# Side-chain substitutions in a minibinder against a STAS-like domain

The target was a STAS-like domain-containing protein from Limosilactobacillus.

Target sequence: MKKIIVKDLIKSDSATSPEKAEPLYNALVESVNNEEKVSVDFSNLVTITTAFFNSSIGKLYSTYSADTLNKFIKLDGKTLTTLQFDKLKLVMQNAKSKLSENDIQEEID

Starting binder sequence: MTKEELREYVIKEAKEYDPEIYEKNRKEFEDIINDVLANYPEIDLEAAIQMILSELGEVKEAAKKELEAAQ

In silico complex, binder last:
Amino acid sequence: MKKIIVKDLIKSDSATSPEKAEPLYNALVESVNNEEKVSVDFSNLVTITTAFFNSSIGKLYSTYSADTLNKFIKLDGKTLTTLQFDKLKLVMQNAKSKLSENDIQEEID
Amino acid sequence: MTKEELREYVIKEAKEYDPEIYEKNRKEFEDIINDVLANYPEIDLEAAIQMILSELGEVKEAAKKELEAAQ
Repeated sequence: MKKIIVKDLIKSDSATSPEKAEPLYNALVESVNNEEKVSVDFSNLVTITTAFFNSSIGKLYSTYSADTLNKFIKLDGKTLTTLQFDKLKLVMQNAKSKLSENDIQEEID
Repeated sequence: MTKEELREYVIKEAKEYDPEIYEKNRKEFEDIINDVLANYPEIDLEAAIQMILSELGEVKEAAKKELEAAQ
């Protein structure tokens, strides 16, 4: 299984902006499109913002189903602090909720 | 309160706390604010403010650490 070390990928211990998230997002898109399983390691990050998580992880839900993402992407929660893990949970819950709202809007049309 | 009024409020609070750090990292701070406002439209006002100010504080601490390391 391929392993992405986020600190090494973004060359910073501050995962703080959508711009910094772009290399991670692109790497995950490539892995999913190639049907390659990948593990994401968040070790040694000083800070991770919800903006970073939204632009790297949350954004994937606009293109792929949750089932597809779960099949190929393992987010290594053991490498996250409690605060960082809670941020990731919020981002993923919100991204999934938007998919449900889109279904409702299509039904009303 | 509108999203723009909220944005102006949190920018004002962040600038008052540490204007030099804010200006040096302005794009990063504004990206975080805009991301919260775009991605959490149903979050209540107090929760949105706390989330933004908390994350701006984290970025400030990271920026201070980089400055100290650079000497």

Every structure and effect reported here was predicted by computation, and none was measured.

## Helix 2, its neighbouring loop and the helix 3 acid

The first round made four substitutions in the binder: K27I, E28K, Y40D and K65R. In helix 2, Lys27 formed a salt bridge with target Glu19, while Glu28 hydrogen-bonded to target Thr16 and paired with target Lys20. Tyr40, in the following loop, touched target Asn54, Leu90 and Asn94, and Lys65 in helix 3 grazed target Val46. The variant was predicted to bind far worse and was discarded. It could not be placed reliably on the target. Removing two complementary charges and an aromatic ring may all have contributed.

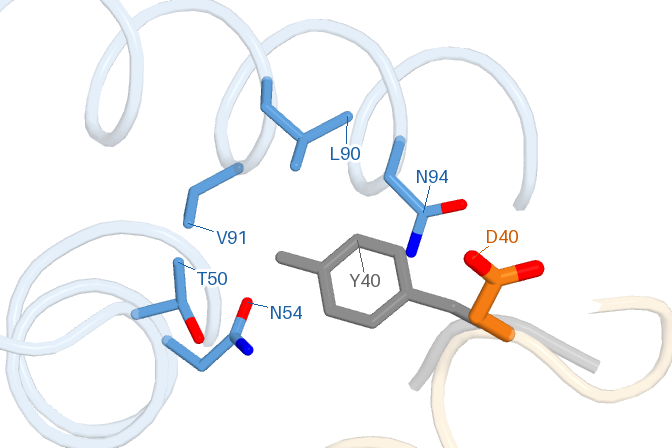
Y40D, overlaid on the earlier design's pose near target Asn54, Leu90 and Asn94, with the old side chain gray, the new one orange and target residues blue. In every panel, a dashed line is a polar contact in that particular model; the description keeps to bonds found in a majority of the models.

Round 2 tested Y17L, at a helix 1 position with no lasting target contact. This design was expected to be a stronger binder and became the best design so far. Leu17 also stayed clear of the target, but binder Ile32 gained contacts with target Thr16 and Ala51, while binder Glu58 lost its hydrogen bond to target Thr47. The effect was presumably indirect, perhaps a change in how the helices settled together.

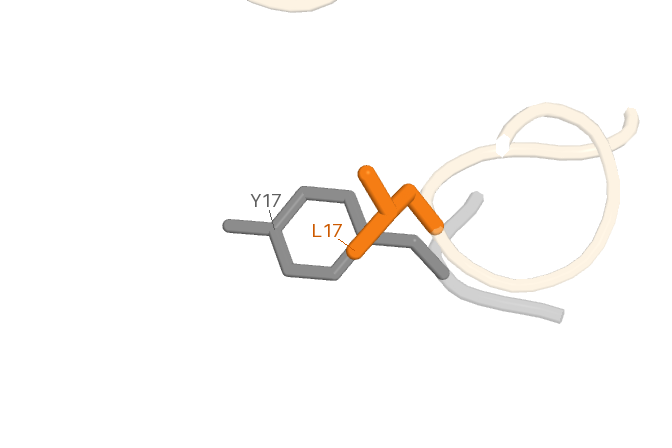
Y17L, with no target residue close enough to be drawn.

In round 3, E55D shortened an acid in helix 3. Glu55 lay against target Thr49, Thr50 and Lys87, hydrogen-bonding to the side chain and backbone of Thr50 and forming a salt bridge with Lys87. The substitution was predicted to bind worse and was not kept. Asp55 preserved the polar bonds but no longer rested against Lys87, and binder Glu28, Asp31 and Ile32 each lost a contact. In this setting, the shorter reach may have shifted helix 2.

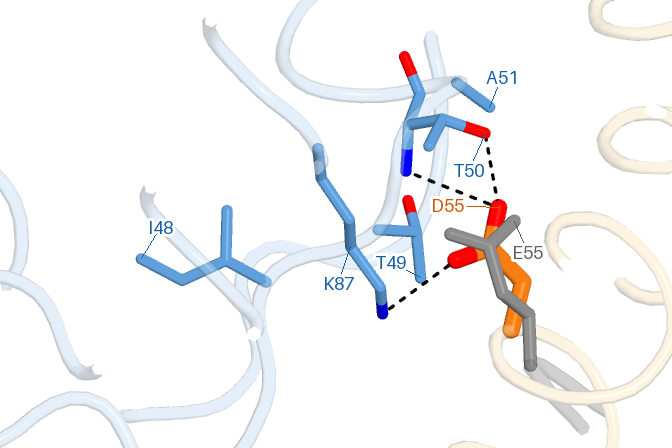
E55D beside target Thr49, Thr50, Ala51 and Lys87.

Round 4 combined E28T, I32N, Y40N and E55N. Glu28 engaged target Thr16, Ser17 and Lys20, Ile32 sat against target Thr16, Ser17 and Ala51, and Glu55 held target Thr50 and Lys87. Tyr40 had no persistent contact in this model. A much weaker binder was expected, and the variant was dropped. No dependable complex emerged, plausibly because small, neutral, polar residues could replace neither the two salt bridges nor the nonpolar surface of Ile32.

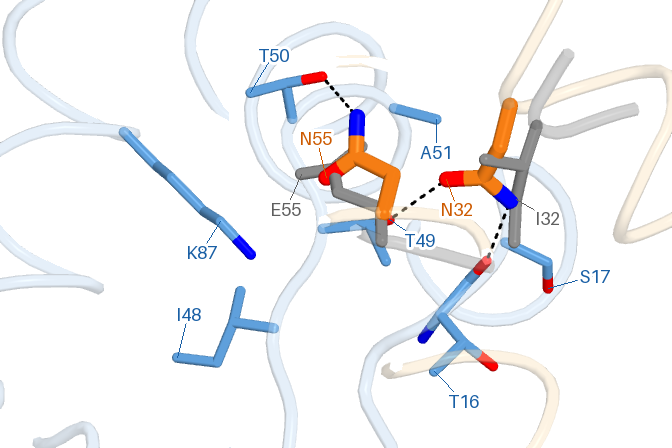
E55N and I32N among target Thr16, Ser17, Thr50, Ala51 and Lys87.

Round 5 paired E55D, at the contact with target Thr50 and Lys87, with E66R, where a late helix 3 glutamate brushed target Ser12 and Ser14. The pair was predicted to bind far worse, so the Y17L design remained the best so far. The binding arrangement was too uncertain to show what Arg66 had added to the cost of Asp55.

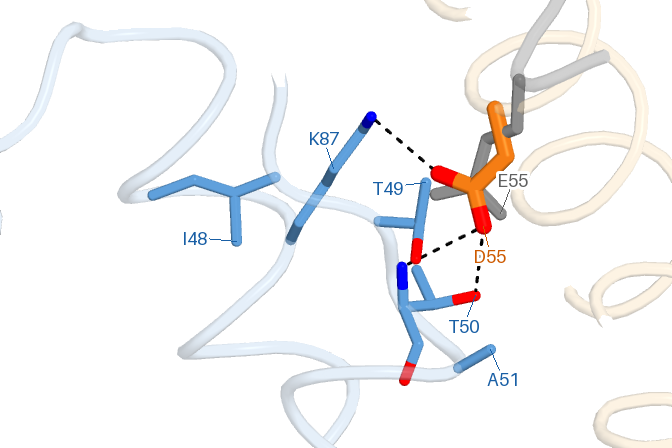
E55D near target Thr49, Thr50 and Lys87.

## The surface around target Thr50, Ala51 and Asn54

Round 6 introduced D35N and A62V. Asp35 in helix 2 touched target Ala51 and Asn54 and hydrogen-bonded to the latter, while Ala62 in helix 3 only skimmed target Ser14 and Thr47. The design was expected to be a stronger binder, and both substitutions were carried forward. Asn35 lay against target Pro18 and Ala51 and hydrogen-bonded to both Asn54 and Ser55. Val62 made only light contact, binder Glu58 regained its bond to target Thr47, and binder Met51 left target Leu90. An amide can donate as well as accept hydrogen bonds, which may suit this uncharged patch, although D35N was not tested alone.

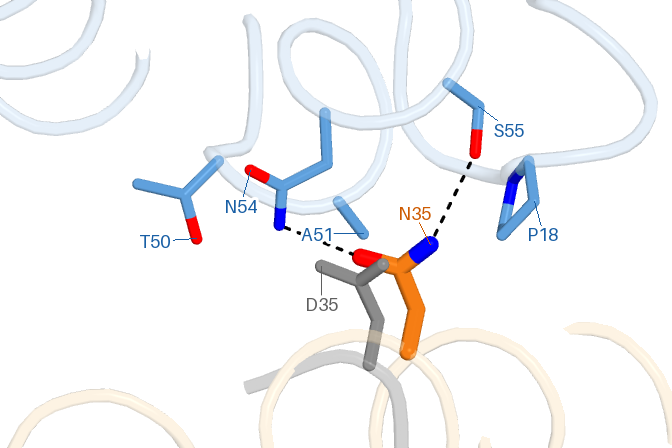
D35N beside target Pro18, Ala51, Asn54 and Ser55.

Round 7 brought together V10A, M51L, E55D and E66R. Val10 in helix 1 lay outside the interface, and Met51 in helix 3 touched target Thr50. Glu55 still held target Thr50 and Lys87, and Glu66 grazed target Ser14. This combination was predicted to bind better and became the best design so far.

Ala10 remained away from the target, and Leu51 kept the Thr50 contact. Asp55 retained the polar bonds and added one to the backbone of target Ala51. Arg66 formed a salt bridge with target Asp13 and a hydrogen bond to Ser14, though it also approached the like charge of target Lys20. Binder Asn39 gained a backbone hydrogen bond to target Asn94, and binder Val62 settled against target Thr47, while Glu28 and Tyr40 each gave up a contact. Since E55D and E66R had fared badly together in round 5, their effect apparently depended on the substitutions at positions 10, 35, 51 and 62.

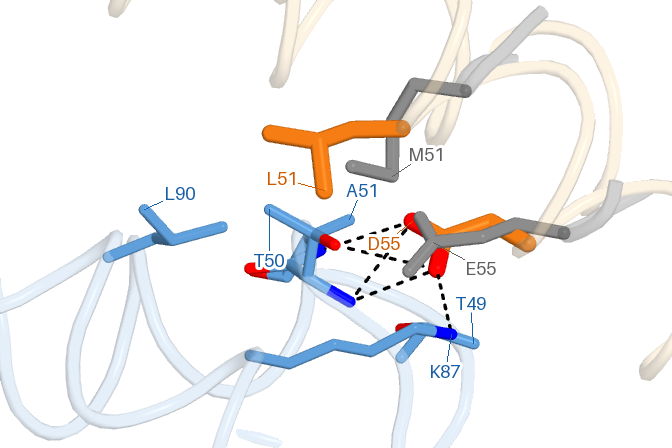
E55D and M51L near target Thr49, Thr50, Ala51, Lys87 and Leu90.

## The margins of the interface and the loop near target Asn94

Round 8 made the single substitution P19L at the start of helix 2, where the proline had no regular contact with the target. Better binding was predicted, and Leu19 was retained. It did not reach the target either, and binder Arg66 lost its bonds to target Asp13 and Ser14. The contacts did not explain the gain, but they suggested that those bonds were dispensable.

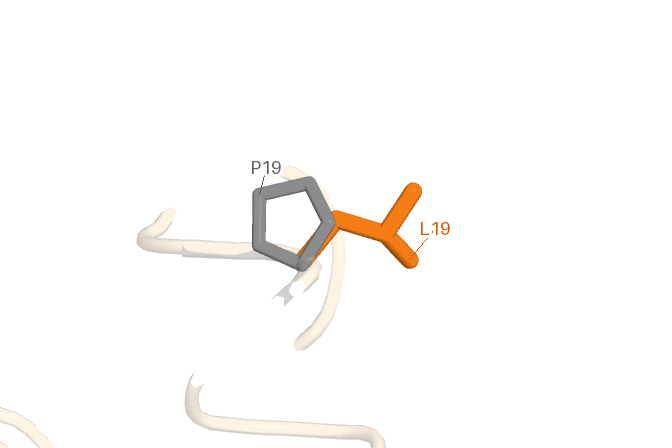
P19L, with no target residue within drawing range.

In round 9, A38N in helix 2, I43E in the loop and Q50K in helix 3 replaced three residues that made no sustained target contact. The variant was expected to be a far weaker binder and was set aside. Its position on the target was unresolved. With no direct contact at stake, a disturbance of the binder's own fold was one possible cause.

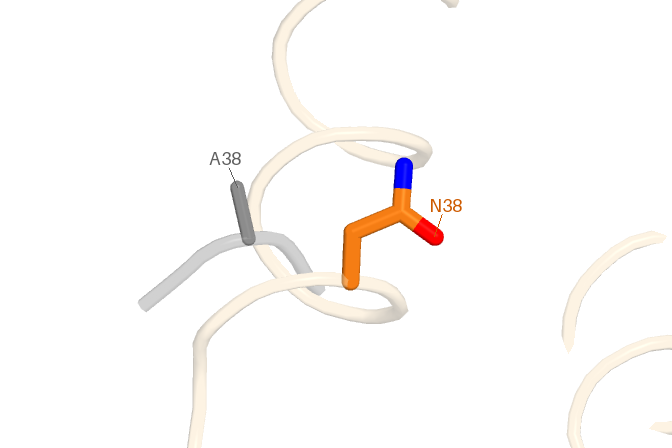
A38N, overlaid on the earlier design's pose, with no target residue near enough to show.

Round 10 took Q50K alone, again replacing a glutamine outside the contact surface. It was predicted to bind about equally well and was not adopted. Lys50 likewise stayed off the target, so it was unlikely to have caused the previous loss by itself.

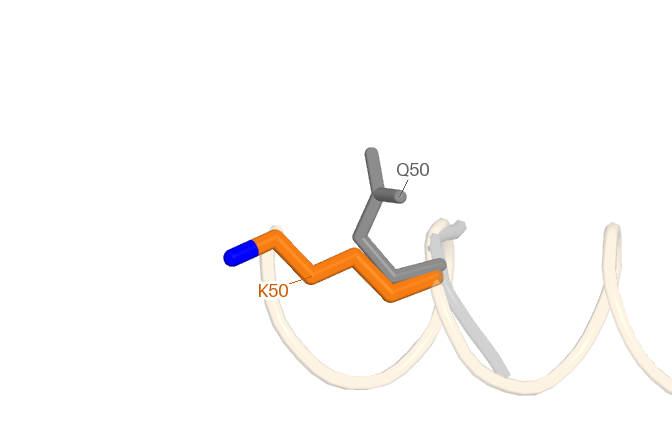
Q50K, with no target residue close enough to appear.

Round 11 tested E28D, Y40W and L51N. Glu28 hydrogen-bonded to target Thr16, Tyr40 leaned on target Asn94, and Leu51 met target Thr50. The result was expected to be a much weaker binder and was rejected. Trp40 and Asn51 kept the same partners, but Asp28 no longer engaged the target, and binder Ile32 also lost target Thr16. Aspartate may have been too short to reach that threonine, and asparagine offered less nonpolar surface than leucine.

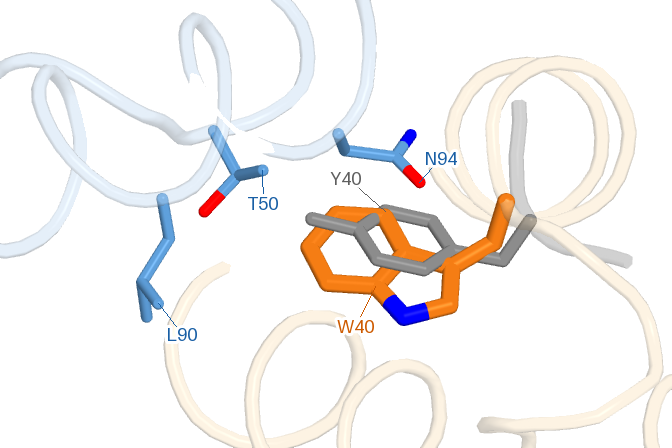
Y40W near target Thr50, Leu90 and Asn94.

Round 12 combined E28D, D31K and Y40E, replacing the binder residues that touched target Thr16, Pro18 and Asn94, respectively. Far worse binding was predicted, and the best design so far was unchanged. No trustworthy arrangement was obtained. Besides shortening residue 28, the variant reversed a charge not far from target Lys20 and exchanged a ring for an acid, so no single cause could be assigned.

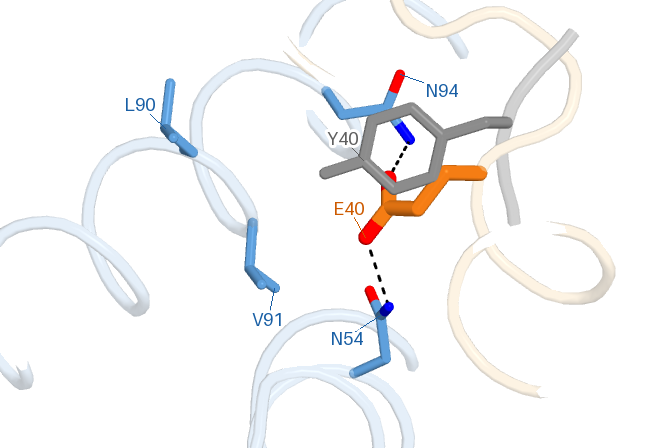
Y40E near target Asn54, Leu90, Val91 and Asn94.

Round 13 isolated I43E, at the loop isoleucine that lay apart from the target. On its own, it was predicted to bind far worse and was not kept. The complex was again poorly defined, so this substitution could have sufficed for the loss in round 9. Ile43 may have supported the loop through nonpolar contacts that a glutamate, without other changes, could not replace.

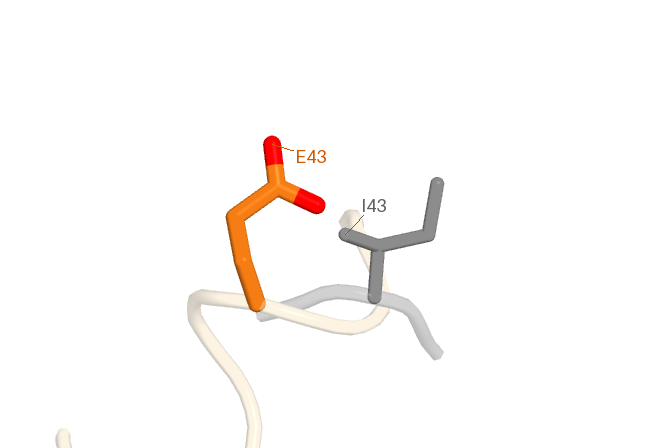
I43E, overlaid on the earlier design's pose, with no target residue in range.

## Helix 3 opposite target Lys87

Round 14 made N34D and S54E. Asn34 in helix 2 had no stable target partner, whereas Ser54 in helix 3 hydrogen-bonded to target Lys87. The variant was expected to be a binder of similar strength, and it was not carried forward. Asp34 stayed out of contact, and Glu54 lay against Lys87 without forming a salt bridge. Binder Val36 lost its contact with target Thr50, and binder Asp55 lost its hydrogen bond to that side chain. Gains and losses may have cancelled.

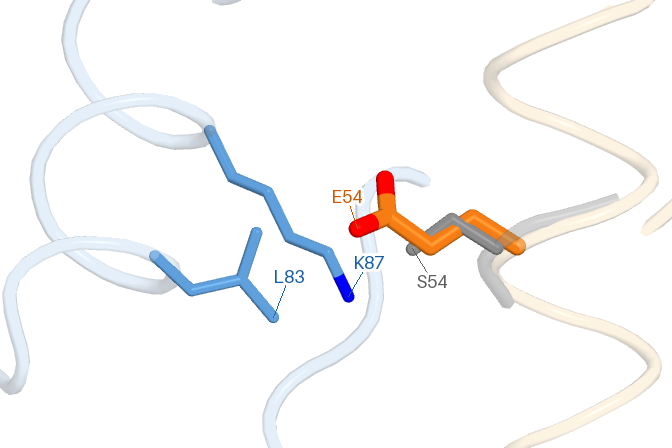
S54E beside target Leu83 and Lys87.

Round 15 combined I43E, I49K and S54E. Neither Ile43 in the loop nor Ile49 in helix 3 had a lasting target contact, and Ser54 was bonded to target Lys87. The design was predicted to bind better and became the best design so far. Glu43 and Lys49 stayed off the target, and the interface changed just as in round 14, so the contacts did not account for the gain. Lys49 may have compensated for Glu43 through charge pairing within the binder, but that remained an inference.

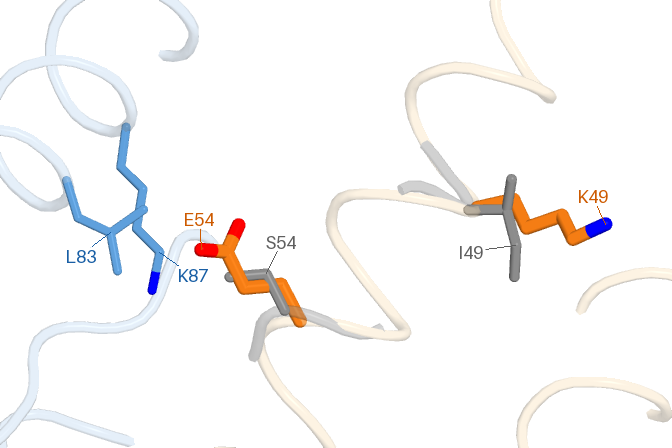
S54E and I49K, shown with target Leu83 and Lys87.

Round 16 tested Y40L, L51I and E54T, at binder residues touching target Asn94, Thr50 and Lys87, respectively. This variant was expected to be a weaker binder and was not kept. Leu40 still met Asn94, and Ile51 reached target Leu90 as well as Thr50, but Thr54 fell out of contact. Binder Glu28 and Glu58 gained contacts, whereas binder Ile32 and Val36 lost target Thr16 and Ala51, and binder Asn39 lost its backbone bond to target Asn94. The looser seating of helix 2 may have outweighed the additions.

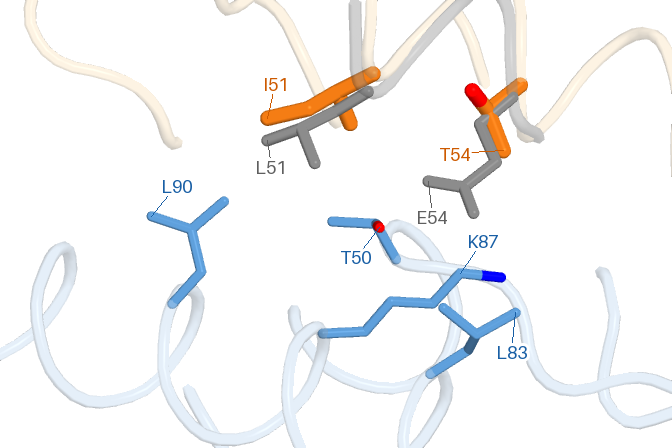
L51I and E54T near target Thr50, Leu83, Lys87 and Leu90.

## What the predictions favored

The best design overall came from round 15 and carried V10A, Y17L, P19L, D35N, I43E, I49K, M51L, S54E, E55D, A62V and E66R. It was predicted to bind far better than the starting design, with a confidently modelled interface.

Final binder sequence: MTKEELREYAIKEAKELDLEIYEKNRKEFEDIINNVLANYPEEDLEAAKQLILEDLGEVKEVAKKRLEAAQ

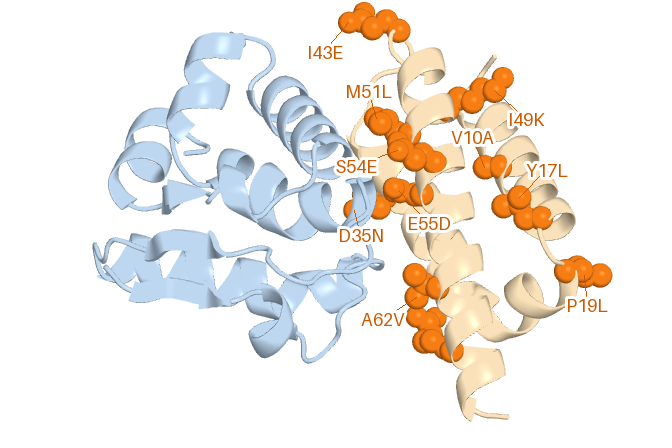
The final complex, with the target pale blue, the binder pale orange and the side chains that differ from the start as orange spheres.

Binder helices 2 and 3 carried the interface. In helix 2, the predictions favored Lys27 opposite target Glu19, a full-length glutamate at position 28 reaching target Thr16, and Asp31 beside target Pro18. Nonpolar Ile32 and Val36 covered target Ala51, and the amide of Asn35 bonded to target Asn54 and Ser55. Asn39 and the adjacent Tyr40 met target Asn94.

In helix 3, the favored pattern was acidic side chains at positions 54, 55 and 58 around target Lys87, with Asp55 also accepting hydrogen bonds from the backbone of target Thr50 and Ala51. Nonpolar Leu51, Val59 and Val62 rested against target Thr50, Thr16 and Thr47, respectively.

The predictions disfavored variants that shortened or reversed the charge of Glu28, replaced Tyr40, made positions 32 or 51 polar, or neutralized position 55, although each of these changes was tested only alongside others. E55D and I43E were unfavorable alone and were accepted only in combination. Positions away from the target, including 17 and 19, also affected predicted binding, so each side chain had to suit the rest of the binder as well as the target.